# Editing a Nanobody Against a Holliday Junction Resolvase

The target is a Holliday junction resolvase from the TACK group of archaea, possibly one domain of the full protein.

Target sequence, numbered from the first residue shown: MNRQYARGRAYEYKALIKLREEGWLAQRSAASHSPIDIFAGKGAQTVLIQIKSGKARVKEADRQVLREWAQAFNAKAEIWHFQKRKAISVELVFP

Starting binder, a nanobody (VHH), also numbered straight along the chain: QVQLVESGGGLVQAGGSLRLSCAASGYTISTAIVGWFRQAPGKEREGVAAMDGGSGLALYADSVKGRFTISRDKGKNTVYLQMDSLKPEDTATYYCAASERFGPPGEMEHWGQGTQVTVSS

A model of the two together, with the target as the first chain:
């Protein structure tokens, strides 16, 4: 397992903990090579989340796929950016 | 060889219920995103419900939220769509779809043949 994959995996778990502490039912996506890393639900609200670590750039194609899923299924879409020793930055992709 | 086989469609009066099934073979739904799509004559295919097959977290289109429920039985490798409070507007061919690799929702890797649902007023 390369270091980027392992670090991304660790950030996914941090996101899950934060979501669950805030009352969301949240799980990692089972699908591989997906722009959706986490599915989260709370009441009638659904959020699709992609996790990015370090200097990784989010391709516009991945943003578009995430947006299309969220639009089709009445969900929010967010990208959570993790950087070492920095607060989480949340980017709204849809709506 | 991957196969997705829908069943459970039919004719039902408005307000009624139907339960669709999608049996998967040659494919493990617990590691995939699975979903139901529908297409009425002269319209584009649209997403109805989708689910992460492993976690069971579900997504719904606005038009069906509160009336339809997607579920799965991992042991039977089968996806279900419970459709309650059916309306004439729900009349369409319903397709099961699954994908382990994501592209746009209209580009799922595997599709069933479809099952017809007709809701009479």
């Amino acid at each position: 397992m390369n270091r980027q994959y392992a670090r991304g995996r660790a950030y996914e778990y941090k996101a899950l903990i934060k979501l669950r502490e805030e009352g969301w039912l949240a799980q990692r996506s089972a699908a591989s090579h997906s722009p959706i890393d986490i599915f989260a639900g709370k009441g009638a609200q659904t959020v699709l989340i992609q996790i990015k670590s370090g200097k990784a750039r989010v391709k516009e194609a991945d943003r578009q796929v995430l947006r299309e899923w969220a639009q089709a299924f009445n969900a929010k879409a967010e990208i959570w950016h993790f950087q070492k020793r920095k607060a989480i930055s949340v980017e709204l992709v849809f709506p | 060889q991957v196969q997705l086989v829908e069943s459970g469609g039919g004719l039902v009066q408005a307000g009624g219920s139907l339960r669709l099934s999608c049996a998967a073979s040659g494919y493990t739904i617990s590691t995939a995103i699975v979903g139901w799509f529908r297409q009425a004559p002269g319209k584009e295919r649209e997403g109805v419900a989708a689910m992460d097959g492993g976690s069971g977290l579900a997504l719904y289109a606005d038009s069906v939220k509160g009336r339809f429920t997607i579920s799965r039985d991992k042991g039977k490798n089968t996806v279900y769509l419970q459709m309650d409070s059916l309306k004439p507007e729900d009349t369409a061919t319903y397709y099961c779809a699954a994908s382990e690799r994501f592209g746009p929702p209209g580009e799922m890797e595997h599709w069933g043949q479809g099952t017809q649902v007709t809701v009479s007023s």

Everything below is computed rather than measured: the structures are models, and each reported effect rests on how a structure prediction model scored the interface.

## 1. L59N

The first edit was made in CDR2 of the starting design, which served as the first running best. L59 lay against a largely greasy patch of the target, touching F39, T46, L48, W69 and F73. The edit replaced this branched hydrocarbon side chain with asparagine, which is similar in size but ends in a polar amide.

Benchmarked against the running best, the L59N variant ranked much lower for predicted binding, so L59 stayed. The model could not place N59 with confidence, so there are no new contacts to read. A likely reason is that a polar amide is poorly matched to neighbors such as F39, W69 and F73.

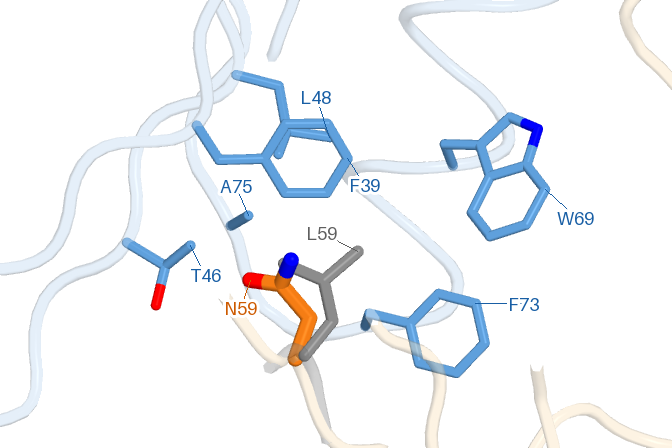
L59N laid onto the earlier design's pose, with the old side chain gray, the new one orange, and target residues F39, T46, L48, W69, F73 and A75 blue. Throughout, dashed lines are the polar contacts of just the one model drawn; the text goes by what most predictions agree on, which may be fewer bonds.

## 2. L59F

The same CDR2 position was edited again, still in the starting design. Here leucine, with its contacts to target residues F39, T46, L48, W69 and F73, gave way to phenylalanine. This kept the side chain hydrophobic but made it larger, flat and aromatic.

The effect of L59F on predicted binding was detrimental, though less severely so than that of L59N. The running best was unchanged. Once more the model offered no placement it was sure of, which leaves the cause open. Since the greasy character was kept, size or shape is the likelier problem: the bulkier ring may not fit where leucine did.

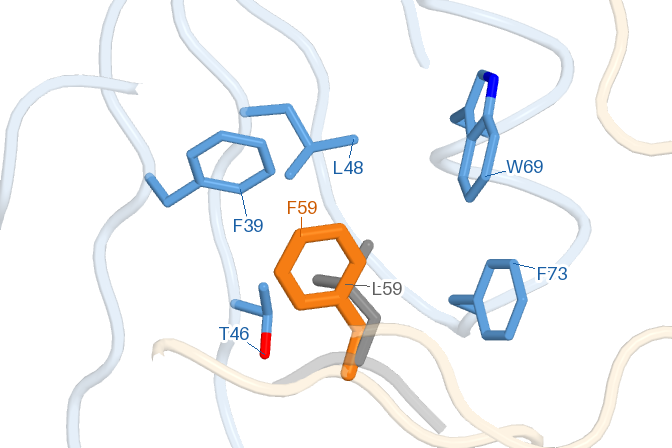
L59F beside target residues F39, T46, L48, W69 and F73.

## 3. L59H

Next came histidine at position 59. Like phenylalanine it carries a ring, but a smaller and polar one, able to form hydrogen bonds and sometimes to hold a positive charge. It took the place of the leucine that touched F39, W69 and F73 on the target, along with T46 and L48.

Once the L59H variant is considered, binding of the binder to the target is expected to decrease strongly relative to the running best, and the edit was dropped. H59 had no reliable modelled position either. The probable reason echoes the asparagine result: polarity seems costly against this mostly hydrophobic surface.

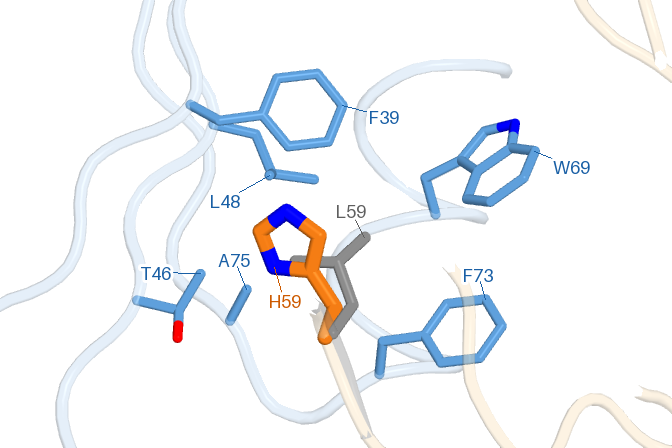
L59H laid onto the earlier design's pose, with target residues F39, T46, L48, W69, F73 and A75.

## 4. L59A

Alanine tested the position differently. It is nonpolar, as leucine is, but keeps only a single methyl group. The edit therefore removed most of the side chain that had reached target residues F39, T46, L48, W69 and F73, without adding any polarity.

Benchmarked against the running best, the L59A variant ranked much lower for predicted binding, and leucine was kept. The model was not confident about the altered interface. The simplest inference is lost bulk: a methyl group cannot cover the area that leucine covered.

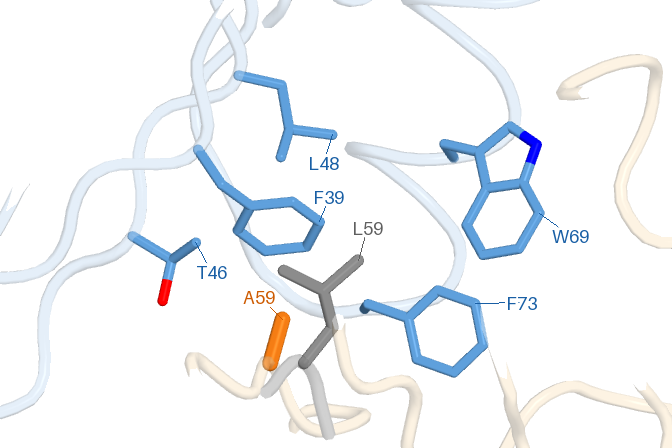
L59A beside target residues F39, T46, L48, W69 and F73.

## 5. S55E

Attention moved to another CDR2 residue. S55, small and polar, packed against the target's Q27 in the starting design. The edit put glutamate there, a longer side chain with a negative charge.

The effect of S55E on predicted binding was favorable, and E55 was carried forward into a new running best. In the model, the backbone of E55 formed a hydrogen bond to Q27. Nearby, the binder's L57 gained contact with L25, while E100 in CDR3 lost a backbone-to-backbone hydrogen bond with S32. Because the new bond comes from the backbone, these contacts do not show what the glutamate side chain itself contributes.

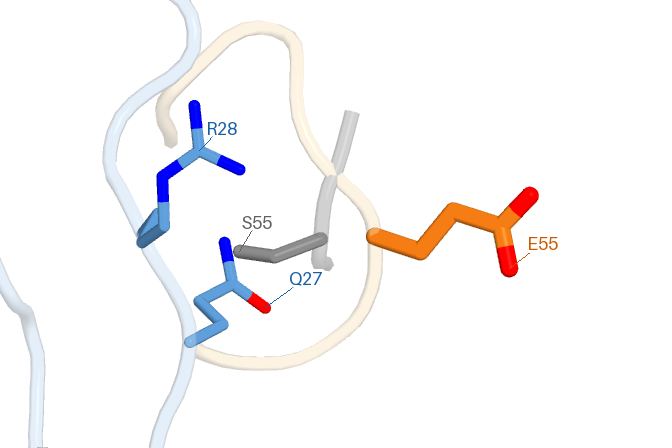
S55E beside target residues Q27 and R28.

## 6. P105Y

This edit was in CDR3. P105, compact and rigid, rested on E68 and W69 of the target. Tyrosine replaced it, bringing a large aromatic ring with a hydroxyl group at its tip.

Once the P105Y variant is considered, binding of the binder to the target is expected to decrease relative to the running best, so proline remained. Yet Y105 made more contacts of its own: its backbone hydrogen-bonded to E68, and it packed against E68, W69 and A72. The losses were elsewhere in the binder, where I33 and L59 came away from W69, and F102 from P35. The bulky ring may have gained its place at its neighbors' expense.

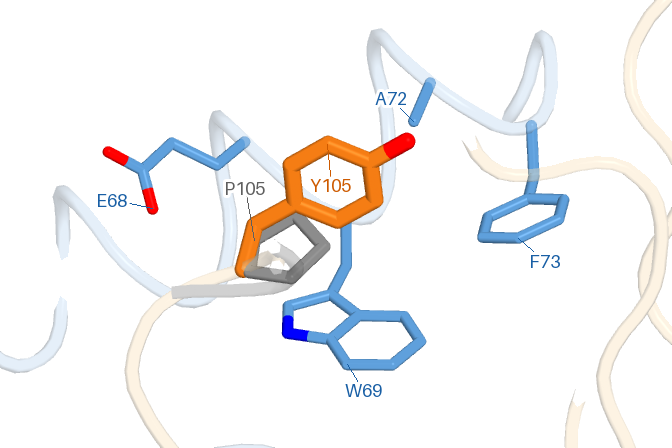
P105Y beside target residues E68, W69, A72 and F73.

## 7. D52L

D52, in CDR2, was one of the binder's polar anchors. Its side chain hydrogen-bonded to S29 and to the backbone of A30, and it also packed on S29 and F39. Leucine removed both the charge and the side chain's ability to hydrogen-bond.

Benchmarked against the running best, the D52L variant ranked about equally for predicted binding. It was not adopted. L52 packed on F39 and W69, and a backbone-to-backbone hydrogen bond linked it to A30. Around it, E55 gained contact with Q27 and L59 with T46, but L59 lost W69 and F102 lost F39. Greasy contact may have roughly paid for the lost polar bonds.

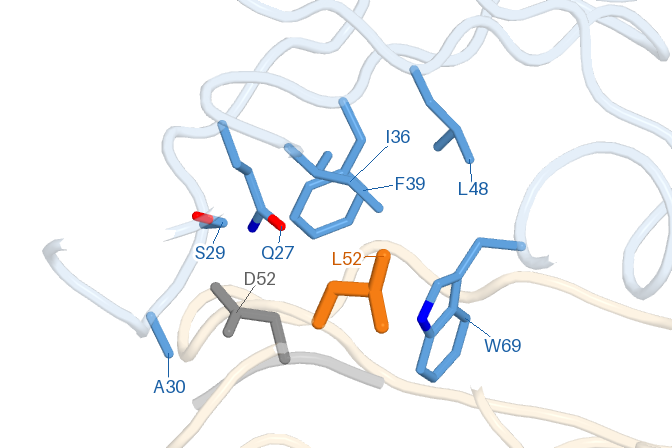
D52L beside target residues Q27, S29, A30, I36, F39, L48 and W69.

## 8. D52N

Asparagine then replaced the same aspartate. The two are nearly identical in size, but asparagine is neutral. At stake were the hydrogen bonds to S29 and to the backbone of A30, and the packing on S29 and F39.

The effect of D52N on predicted binding was detrimental, and D52 was retained. N52 still touched S29 and F39, but its side chain now hydrogen-bonded to the backbone of R28 instead of the earlier partners. F102, in CDR3, also lost contact with A31 and P35. The new bond seems to have been a poor substitute for the pair that aspartate made.

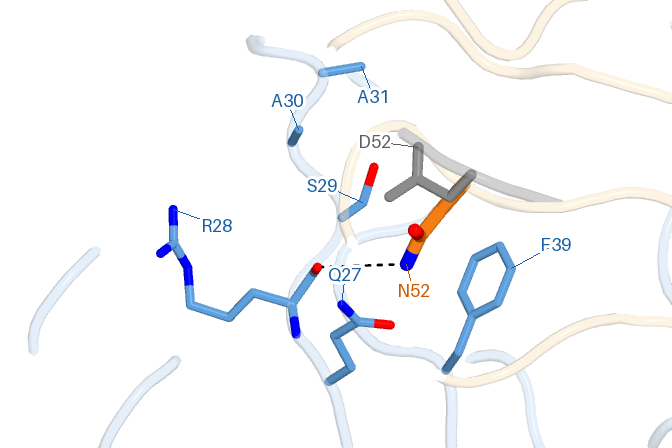
D52N beside target residues Q27, R28, S29, A30, A31 and F39.

## 9. L57N

L57, also in CDR2, packed on target residues L25, F39 and A40, all of them hydrophobic. The edit to asparagine kept a side chain of similar size but made its end polar.

Once the L57N variant is considered, binding of the binder to the target is expected to decrease strongly relative to the running best. Leucine held its place. No trustworthy position emerged for N57, so its contacts cannot be compared directly. The mismatch between a polar amide and these greasy neighbors is a reasonable explanation.

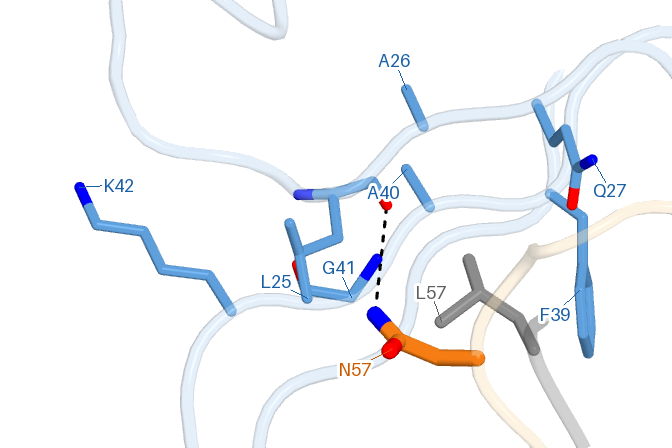
L57N beside target residues L25, A26, Q27, F39, A40, G41 and K42.

## 10. E55T

Position 55 was revisited, now with the glutamate from round 5 in place and its backbone hydrogen-bonded to Q27. Threonine is shorter, uncharged and branched close to the backbone.

Benchmarked against the running best, the E55T variant ranked lower for predicted binding, and E55 stayed. The hydrogen bond to Q27 disappeared, leaving T55 with only slight contact with Q27, R28 and A30, and L57 lost its contact with L25. Both serine and threonine lack the acid's negative charge, which may suit the nearby, positively charged R28. That is only a possibility, since no salt bridge was seen.

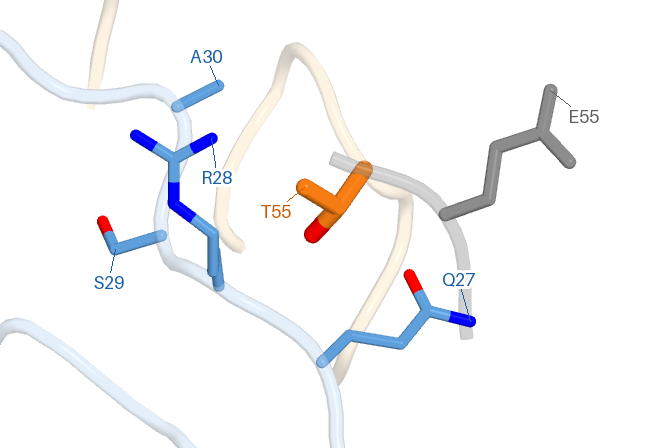
E55T beside target residues Q27, R28, S29 and A30.

## 11. L57F

Here the leucine that packed on L25, F39 and A40 was exchanged for phenylalanine, which is also hydrophobic but larger and aromatic.

The effect of L57F on predicted binding was strongly favorable, and F57 joined E55 in the new running best. F57 packed on Q27, F39, A40, G41 and T46, and its backbone hydrogen-bonded to Q27. E55 gained packing on Q27 as well. In exchange, I33 lost A31, L59 lost L48, and position 57 no longer touched L25. The larger ring probably helped by covering more of the target's surface.

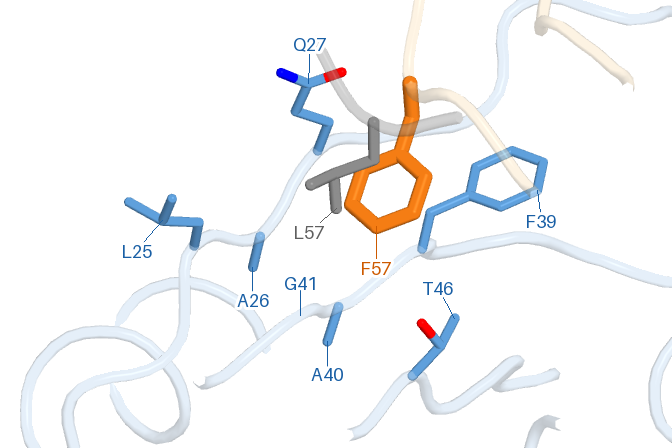
L57F beside target residues L25, A26, Q27, F39, A40, G41 and T46.

## 12. L59V

With F57 in place, L59 touched F39, W69 and F73. Valine is a modest change on paper: still branched and hydrophobic, but one carbon shorter.

Once the L59V variant is considered, binding of the binder to the target is expected to decrease strongly relative to the running best, which therefore kept L59. V59 packed only on F73, having lost F39 and W69. The shorter side chain probably fell short of part of the surface that leucine reached.

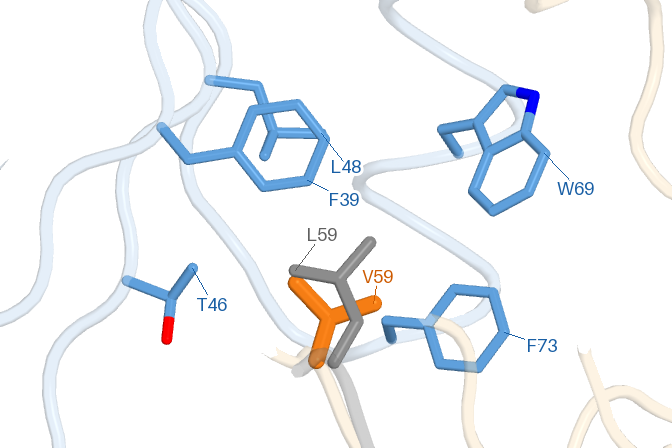
L59V beside target residues F39, T46, L48, W69 and F73.

## 13. D52I

Aspartate 52 still hydrogen-bonded to S29 and to the backbone of A30 while packing on S29 and F39. Isoleucine took its place, hydrophobic like the leucine of round 7 but branched nearer the backbone.

Benchmarked against the running best, the D52I variant ranked much lower for predicted binding and was set aside. I52 packed only on F39, with no hydrogen bond to the target. F57 also lost its backbone bond to Q27, and L59 its contact with F39. Unlike L52, which kept a backbone bond to A30, isoleucine seems to have given up polar contacts without enough greasy contact in return. The two were tested with different residues at position 57, so the comparison is not a clean one.

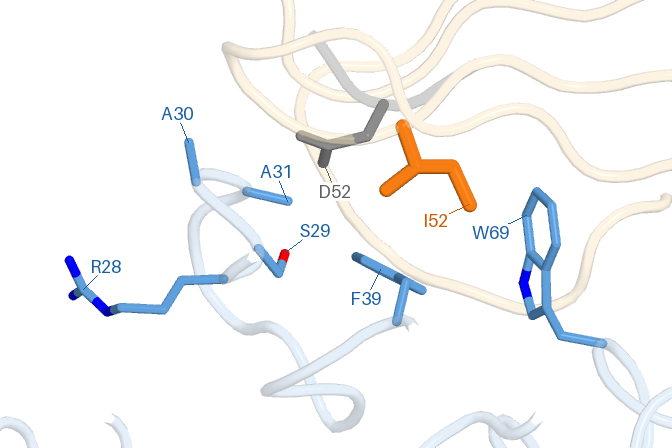
D52I beside target residues R28, S29, A30, A31, F39 and W69.

## 14. F57S

Serine now replaced the phenylalanine that packed on Q27, F39, A40, G41 and T46 and whose backbone bonded to Q27. The edit swapped a large aromatic side chain for a very small polar one.

The effect of F57S on predicted binding was strongly detrimental, and F57 was kept. The model could not settle S57 into a dependable position. Loss of hydrophobic bulk is the likely cause, in keeping with the results for asparagine and phenylalanine here.

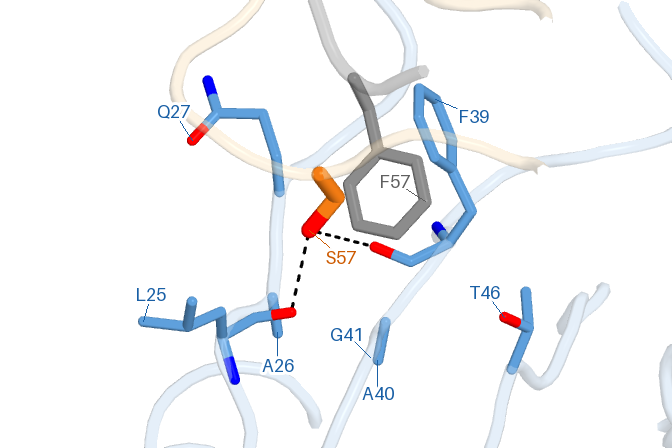
F57S beside target residues L25, A26, Q27, F39, A40, G41 and T46.

## 15. R101Y

In CDR3, R101 made only light contact with the target's H33. Tyrosine removed its positive charge and offered an aromatic ring instead.

Once the R101Y variant is considered, binding of the binder to the target is expected to decrease relative to the running best, so arginine stayed. Y101 actually packed more firmly on H33, and L59 gained contact with L48. The visible contacts therefore do not explain the lower ranking.

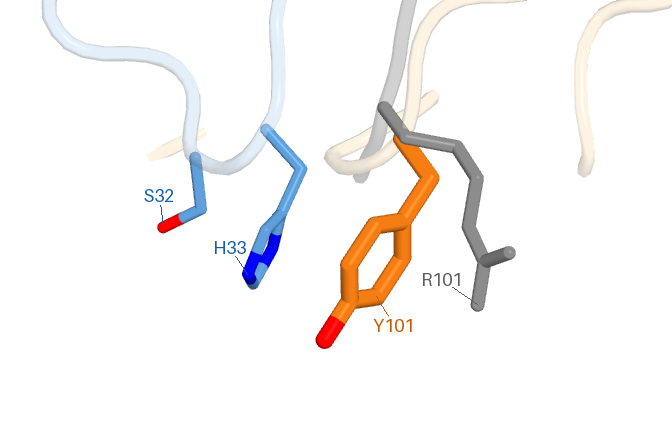
R101Y beside target residues S32 and H33.

## 16. I33V

I33, the CDR1 residue at this interface, packed on W69. Valine kept the branched, hydrophobic character but was one carbon shorter.

Benchmarked against the running best, the I33V variant ranked much lower for predicted binding, and isoleucine remained. V33 still packed on W69. L59 gained L48, while F57 lost T46. Those small shifts hardly account for so large a drop; poorer filling of the space by the shorter side chain is a tentative explanation.

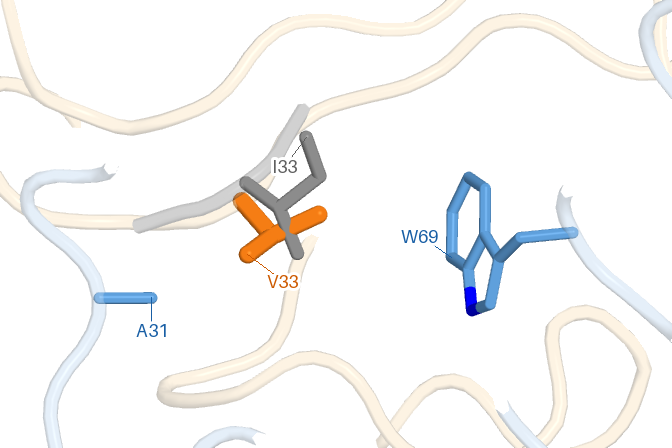
I33V beside target residues A31 and W69.

## 17. P105L

Position 105 returned, with proline again packed on E68 and W69. Leucine is hydrophobic and more flexible than proline, and less bulky than the tyrosine tried in round 6.

The effect of P105L on predicted binding was favorable, and L105 entered the running best beside E55 and F57. Its backbone hydrogen-bonded to E68, and it packed on W69 and F73. Packing on E68 was lost, as was I33's contact with W69. Leucine may offer useful greasy contact here without the bulk of tyrosine.

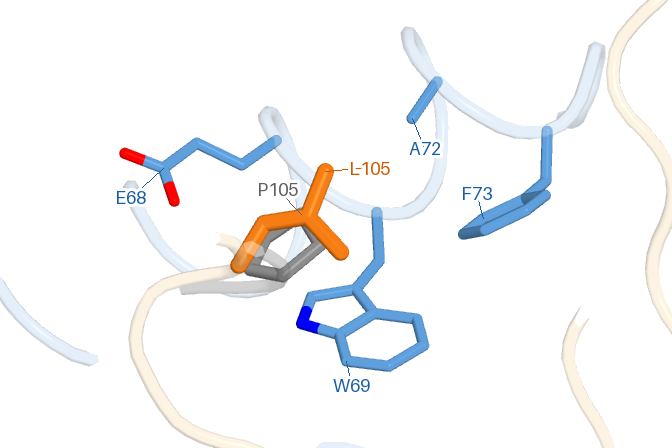
P105L beside target residues E68, W69, A72 and F73.

## 18. R101Y

The edit from round 15 was repeated now that L105 was present. In this setting R101 lightly touched A31, S32, H33 and S34, and tyrosine again replaced its charge with an aromatic ring.

Once the R101Y variant is considered, binding of the binder to the target is expected to stay about level with the running best, and R101 was kept. Y101 made only faint contact with A31 and S34. With contacts so weak on both sides, a small effect is unsurprising, though they do not show why the same edit ranked lower before.

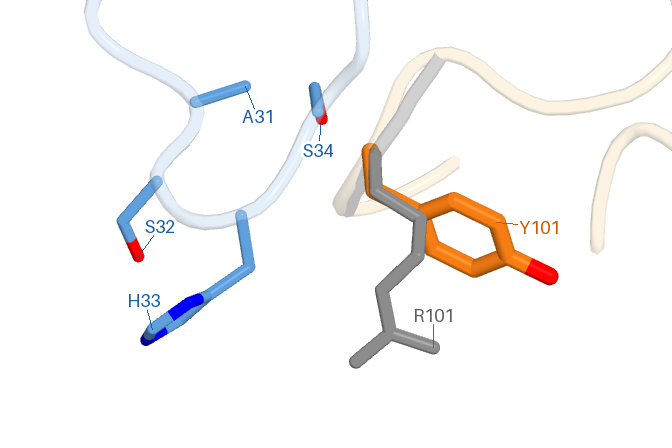
R101Y beside target residues A31, S32, H33 and S34.

## The final design

The overall best was the running best from round 17, which carries S55E, L57F and P105L. It ranked far above the starting design for predicted binding, and its modelled interface is confident.

Final binder sequence: QVQLVESGGGLVQAGGSLRLSCAASGYTISTAIVGWFRQAPGKEREGVAAMDGGEGFALYADSVKGRFTISRDKGKNTVYLQMDSLKPEDTATYYCAASERFGPLGEMEHWGQGTQVTVSS

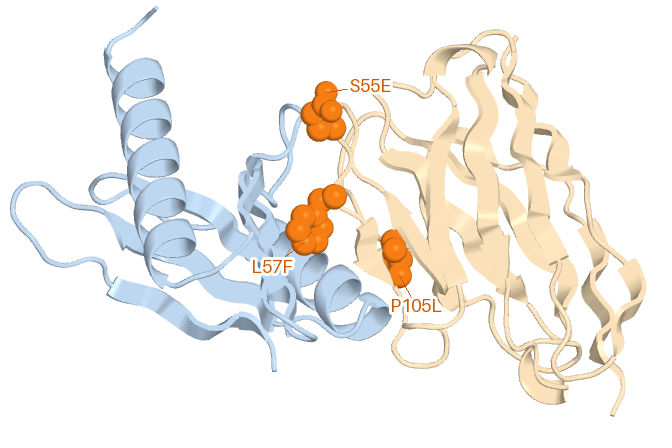
The whole final complex, with the target pale blue, the binder pale orange, and the side chains that differ from the start shown as orange spheres.

## What this target wants from a binder

The predictions favor a hydrophobic core in CDR2. Position 59 wants leucine itself, against F39, W69 and F73: polar, smaller and larger replacements all ranked lower. Position 57 wants hydrophobic bulk, with phenylalanine ahead of leucine and the polar residues far behind. In CDR1, isoleucine is preferred to valine at position 33.

At the edge of that core, position 52 favors aspartate, which bonds to S29 and the backbone of A30. Leucine matched it once, before F57 was present, but asparagine and isoleucine did not. Glutamate is the best residue tried at 55, for reasons that remain uncertain.

In CDR3, position 105 favors a medium-sized hydrophobic residue, leucine, over proline or tyrosine. Position 101 touches the target lightly, and its response to tyrosine depended on the rest of the design. F102, G103, P104 and M108, along with A50, D62 and K65, also contact the target in the final model but were never varied, so their importance is untested.

The main things to avoid are polar side chains at 57 and 59, and trimming at 33 or 59, where the loss of even one carbon was predicted to be costly.